Client: A glutamate sits among the hydrophobic residues of a helix in my target, the FAD assembly factor SdhE. What does a nanobody need at that site?

The target sequence is MLPLKQSEEALKDKRRLRWACRRGMLELDVLFEPFVDQAYDELSEEQKAVFRRLITCDDPDLFAWFMGHQKCEDEELAEMIRFMLSRVKV

The starting nanobody is EVQLVESGGGLVQPGGSLRLSCAASGFTFRELAQYWVRQAPGKGLEWVATISLSPDEKYYVDSVKGRFTISRDNAKKSLYLQMNSLRAEDTAVYYCARLGLIYDLGLGYYELGIYRGQGTLVTVSS

Here is the predicted structure of the unmutated complex.
Amino acid sequence: MLPLKQSEEALKDKRRLRWACRRGMLELDVLFEPFVDQAYDELSEEQKAVFRRLITCDDPDLFAWFMGHQKCEDEELAEMIRFMLSRVKV
Amino acid sequence: EVQLVESGGGLVQPGGSLRLSCAASGFTFRELAQYWVRQAPGKGLEWVATISLSPDEKYYVDSVKGRFTISRDNAKKSLYLQMNSLRAEDTAVYYCARLGLIYDLGLGYYELGIYRGQGTLVTVSS
Repeated sequence: MLPLKQSEEALKDKRRLRWACRRGMLELDVLFEPFVDQAYDELSEEQKAVFRRLITCDDPDLFAWFMGHQKCEDEELAEMIRFMLSRVKV
Repeated sequence: EVQLVESGGGLVQPGGSLRLSCAASGFTFRELAQYWVRQAPGKGLEWVATISLSPDEKYYVDSVKGRFTISRDNAKKSLYLQMNSLRAEDTAVYYCARLGLIYDLGLGYYELGIYRGQGTLVTVSS
């Protein structure tokens, strides 16, 4: 069985989404897993689609964006990243 | 309560070196990425360097690559920034920051947070 990359359509299933949010990088896991459990269901359908698309990105890009190493050039993804970070205690 | 205290800033001539330190105290369940940011006078915050959970994974903004080295000592709960070949453009308040999970005894939960110290001023001027 080849490793499966989650499609955006498959990520509409909440169980598959939670699996895809477990990246193996602890910094990403602690951002994504609580968000799926606590905030995702309350998003608009447009926001849910953006989040599902965000989860399909590669870990190096996600890490660089969330840690502030690089700007995300996709405005929808960048807005979602800012929203997710706004929920982190400062 | 977690506290981060930066030290080692000061006045230095261009081409000089400084080593910044950041000591952490308080209860921390799990420390994640640790990083340095800086704020030049009248400017916004700029990311400078990050060290991940693996000490071999270090990241730098392009303007400091080859001049700055981030490191940490987990036993001393300390983060460092070695700054060499300093330039006037490096003048800023430097803050250490840390992504971490803290067990809040009052709340009974683990809470993800970004914690930042008060900063230490670095002035590079002739």

Consultant: That glutamate is E27, numbering each chain sequentially rather than by an antibody scheme. All structures and changes in binding here are predictions, not measurements.

Target E27 takes hydrogen bonds from the backbone of binder A33 and L53, while binder L99 rests against it. Binder W47, T50 and Y59 gather around target H69, in a loop. In CDR3, L112 and I114 lie against target V88 and form backbone hydrogen bonds with target K89. Each candidate is compared with the best design so far, the parent sequence.

Client: Take L to D at position 99 with G to R at position 113. Is the effect on affinity positive, negative, or null?

Consultant: Negative, with a large predicted loss. In the parent's CDR3, L99 lies against target E27 and G113 grazes target V88 and K89. The candidate has no reliable pose. Aspartate may repel E27, and arginine may crowd the target's tail, but this pair cannot separate those effects. The parent sequence stays.

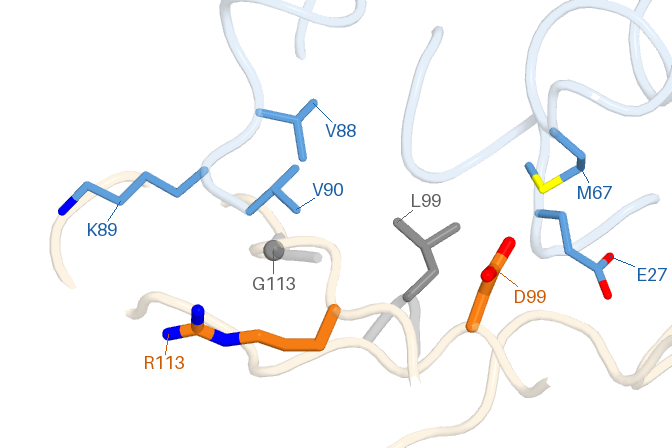
L to D at position 99 and G to R at position 113 near target E27, V88 and K89, with old side chains gray, new ones orange and target residues blue. The close-ups each come from a single predicted structure, whose polar contacts are dashed; the description keeps to bonds found in a majority of the models.

Client: Does S to Y at position 52, with L to D at position 53, make this binder stickier?

Consultant: No, it is predicted to be far less sticky, so neither is kept. In CDR2, S52 brushes target E27 and the backbone of L53 hydrogen-bonds to it. The new contacts are uncertain, but a bulky ring and another negative charge could both be awkward beside that glutamate.

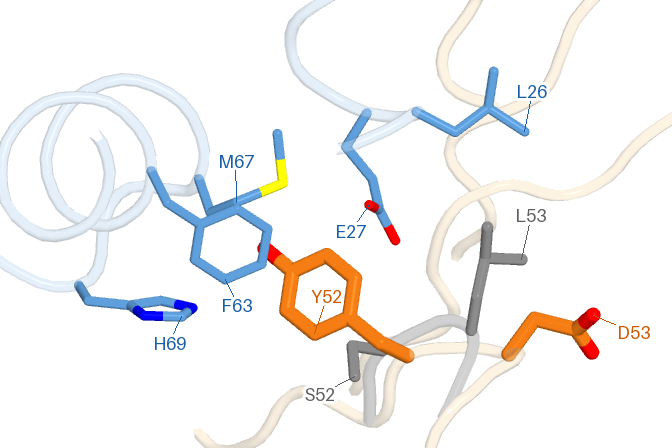
S to Y at position 52 and L to D at position 53, overlaid on the parent's pose near target L26, E27 and F63.

Client: Is the candidate with L to F at position 32 and Y to T at position 59 a stronger binder than the parent sequence?

Consultant: No, it is predicted to be weaker and is set aside. Binder L32 in CDR1 touches target L26 and V30, while Y59 in CDR2 lies against target F63 and H69. No dependable arrangement emerges afterward. Phenylalanine may fit the helix less well, or threonine may be too short to reach the two rings.

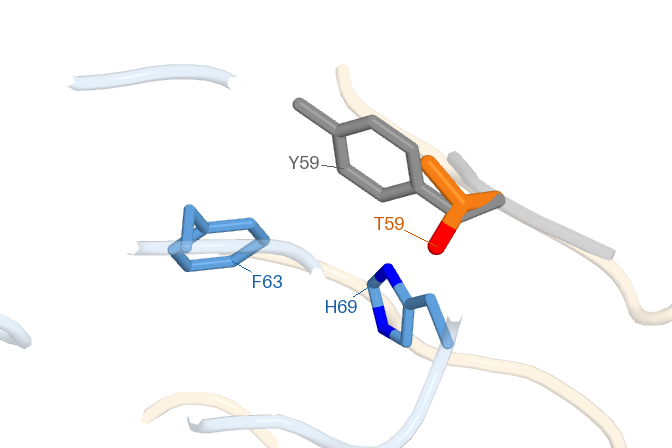
Y to T at position 59, overlaid on the parent's pose beside target F63 and H69.

Client: Real talk, is F to D at position 29 bad news for binding?

Consultant: No, good news: predicted binding rises. This CDR1 position makes no lasting target contact with either side chain, so the contacts do not explain the gain. Trading an aromatic ring for a small charged group might alter how the loop sits. D29 joins the parent sequence.

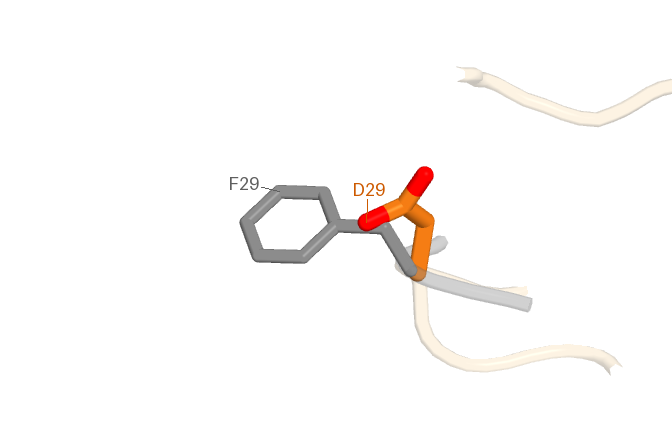
F to D at position 29, with no target residue near enough to draw.

Client: True or false: A to I at position 33 would boost affinity.

Consultant: False; predicted affinity drops sharply. Binder A33 in CDR1 nestles against target E27 and hydrogen-bonds to it through the backbone. With isoleucine, the binder cannot be placed with confidence. A larger, branched side chain probably prevents the close approach that this bond needs. A33 stays.

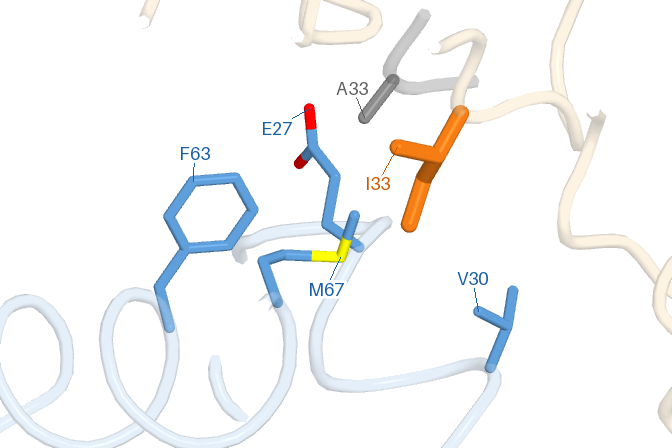
A to I at position 33, among target E27, V30, F63 and M67.

Client: What's the binding verdict on R to E at position 30 with K to R at position 58?

Consultant: Favorable: stronger predicted binding. Binder R30 only skims target L26, E30 has no steady contact, and neither residue at position 58 has one. Elsewhere, binder S52 loses its packing against target F63, binder L53 its backbone bond to E27, and binder E111 its packing against K89.

Those losses do not explain an improvement, and neither mutation can be credited alone. Both enter the parent sequence.

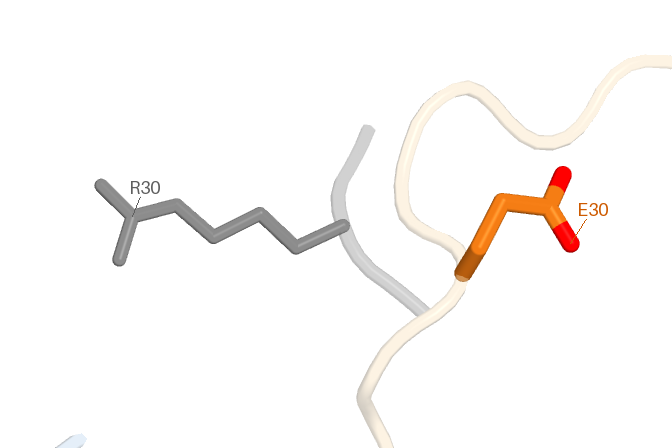
R to E at position 30, with the old binder overlaid on the new pose and no target residue near enough to draw.

Client: Is the effect of Y to R at position 35 positive, negative, or null?

Consultant: Strongly negative, by prediction. In the parent sequence, Y35 leans on target M67, an aromatic ring against a flexible, sulfur-containing side chain. The arginine candidate has no trustworthy pose, possibly because its charge is poorly accommodated beside that nonpolar surface. Y35 is retained.

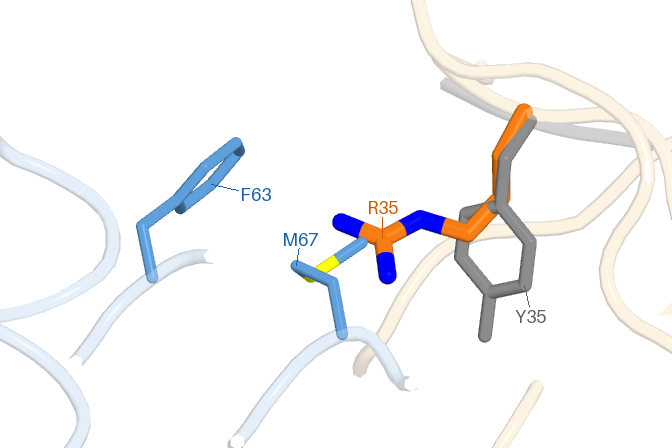
Y to R at position 35, overlaid on the parent's pose near target F63 and M67.

Client: Do Y to Q at position 59 and E to Y at position 111 make the binder stickier?

Consultant: No, much less sticky in the model. Binder Y59 touches both target F63 and H69, whereas Q59 keeps only H69. In CDR3, Y111 settles against target K89, which E111 merely grazes. Binder A33 also trades target F63 for M67. Reduced contact with F63 is a plausible cost, although either mutation could be responsible. Both are dropped.

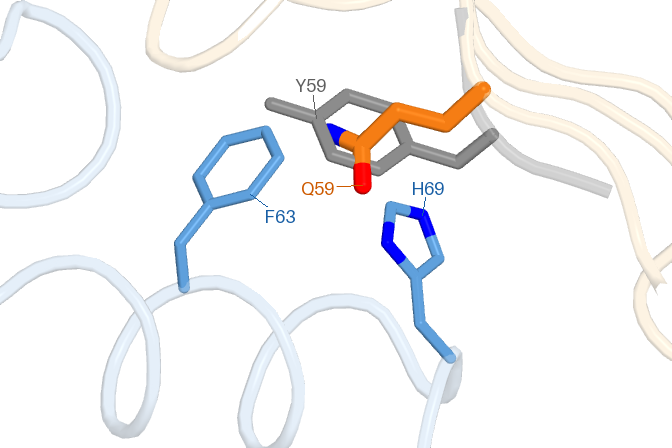
Y to Q at position 59, beside target F63 and H69.

Client: With L to G at position 99 and I to G at position 114, is the candidate stronger than the parent sequence?

Consultant: No, it is expected to be far weaker. Binder L99 meets target E27, while I114 covers target V88 and V90 and pairs its backbone with that of K89. The candidate's placement is unresolved. Two glycines remove packing surface and may loosen CDR3, so even the backbone bond could suffer. The parent sequence stands.

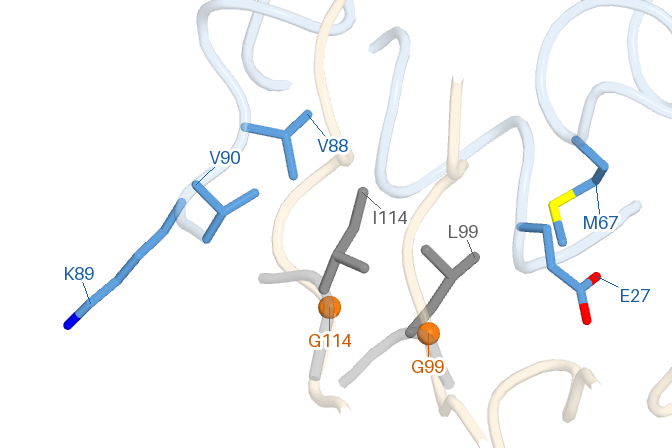
L to G at position 99 and I to G at position 114, overlaid on the parent's pose near target E27, V88, K89 and V90.

Client: Is I to W at position 114 bad news for binding?

Consultant: Yes, predicted binding suffers badly. Binder W114 keeps target V88 and the backbone bond to K89, but leaves V90 and reaches M67 and L85. Binder E111 gains packing against K89, while A33 loses target F63. The large ring may disturb the fit despite finding new neighbors. I114 stays.

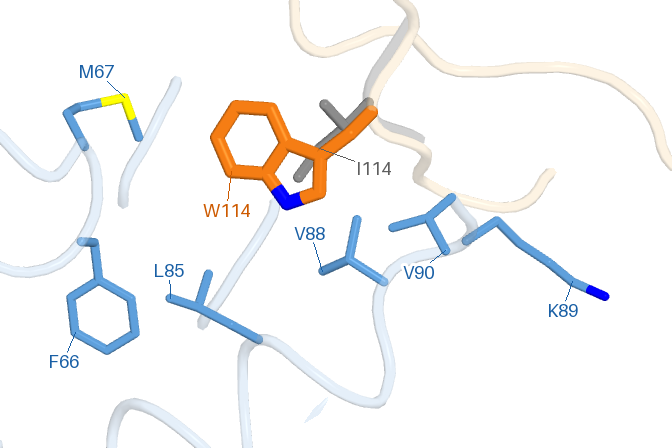
I to W at position 114, near target M67, L85, V88, K89 and V90.

Client: True or false: G to I at position 113 would boost affinity.

Consultant: False; computed affinity falls a long way. Binder G113 only brushes target V88 and K89. Isoleucine rests against K89, while binder A33 loses contact with target F63. Glycine sits between two residues that bond to the target's backbone, and its small size or conformational freedom may help them align. It is retained.

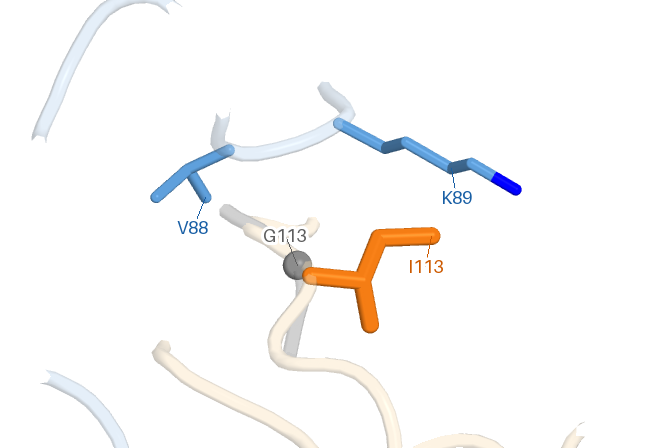
G to I at position 113, beside target V88 and K89.

Client: What's the verdict on L to H at position 99 with L to V at position 112?

Consultant: Unfavorable: much weaker predicted binding, and neither is kept. Binder L99 lies against target E27. Binder L112 spans target V30, L31 and V88 and shares a backbone bond with K89. No convincing complex emerges for the candidate. Valine may fall short of that hydrophobic patch, or histidine may fit poorly beside E27.

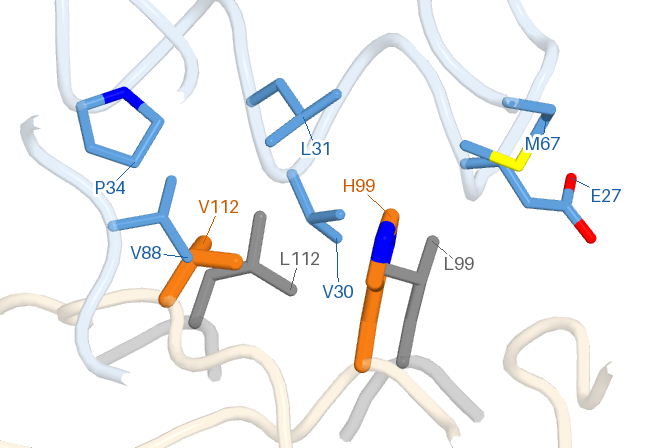
L to H at position 99 and L to V at position 112, near target E27, V30, L31 and V88.

Client: Is the effect of P to A at position 55 positive, negative, or null?

Consultant: Positive, by prediction. In CDR2, P55 presses against target M25, which alanine hardly reaches. However, binder S52 gains a hydrogen bond to target E27, and binder A33 gains contact with M67. Removing proline's backbone constraint may let the loop settle better, outweighing the local loss. A55 joins the parent sequence.

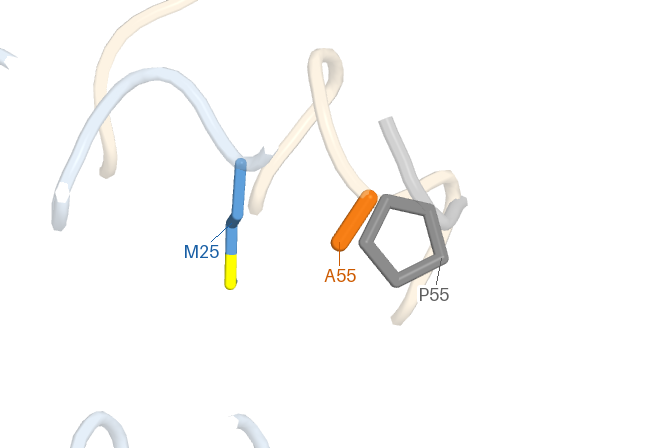
P to A at position 55, beside target M25.

Client: Does Y to W at position 59 make the binder stickier?

Consultant: No, it is modelled as far less sticky. Binder Y59 fits against target F63 and H69, while the tryptophan candidate has no well-defined placement. Being aromatic is apparently not enough, and the fused rings may be too wide. Together with the threonine and glutamine candidates, each of which carries a second mutation, this suggests that tyrosine's shape matters. Y59 stays.

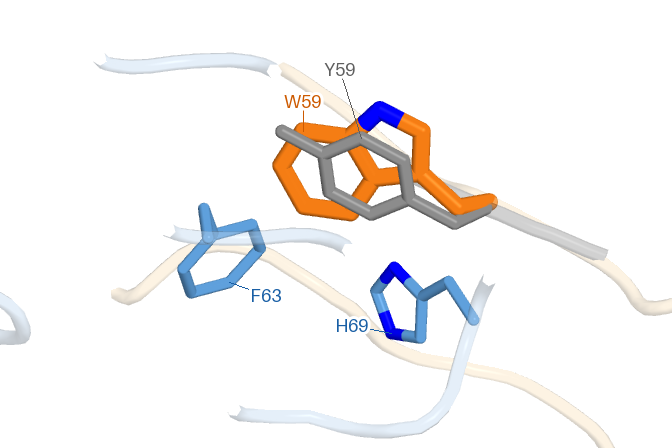
Y to W at position 59, overlaid on the parent's pose beside target F63 and H69.

Client: Does L to Y at position 112 give a stronger binder than the parent sequence?

Consultant: No, a much weaker one by prediction. Like leucine, Y112 touches target V30, L31 and V88 and bonds to the backbone of K89. Binder E111 even gains a salt bridge to K89, so the contacts do not explain the loss. Perhaps a rigid ring with a polar tip suits this aliphatic patch less well. L112 is retained.

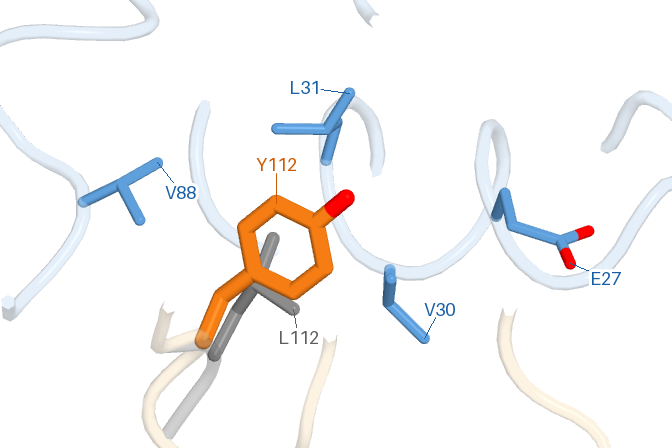
L to Y at position 112, among target E27, V30, L31 and V88.

Client: And is T to P at position 50 bad news?

Consultant: Yes, predicted binding suffers heavily, so it is not kept. Binder T50 in CDR2 both touches and hydrogen-bonds to target H69. The candidate's pose is uncertain, but proline lacks threonine's hydroxyl and may distort the strand as well.

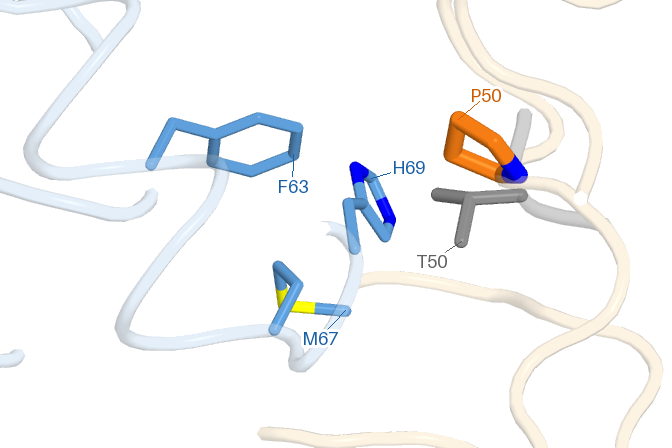
T to P at position 50, overlaid on the parent's pose near target F63, M67 and H69.

Client: Which design is best overall?

Consultant: The one carrying F to D at position 29, R to E at position 30, P to A at position 55 and K to R at position 58. It is predicted to bind far better than the start, with a confidently modelled interface.

Its sequence is EVQLVESGGGLVQPGGSLRLSCAASGFTDEELAQYWVRQAPGKGLEWVATISLSADERYYVDSVKGRFTISRDNAKKSLYLQMNSLRAEDTAVYYCARLGLIYDLGLGYYELGIYRGQGTLVTVSS

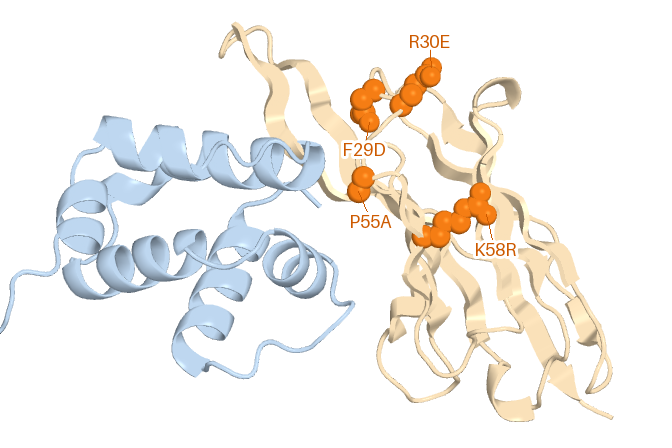
The whole final complex, with the target pale blue, the binder pale orange and side chains that differ from the start as orange spheres.

Client: So what does this target want from a binder?

Consultant: The predictions favor a close fit in three places. At the helix, target E27 takes hydrogen bonds from binder S52 and the backbone of a small A33, with binder L32 and L99 alongside. L99 is only ever changed in pairs, so its own importance is less certain. Around target F63, M67 and H69, the favored binder has aromatic Y35, W47 and Y59 and a hydrogen-bonding T50. At the target's tail, it has aliphatic L112 and I114 flanking G113, covering target V88 and pairing with the backbone of K89.

The predictions argue against adding bulk at binder positions 33, 59 and 112 to 114, or placing arginine at 35 or proline at 50. The predicted gains come from the rim of the interface or beyond it, with the central side chains left as they are.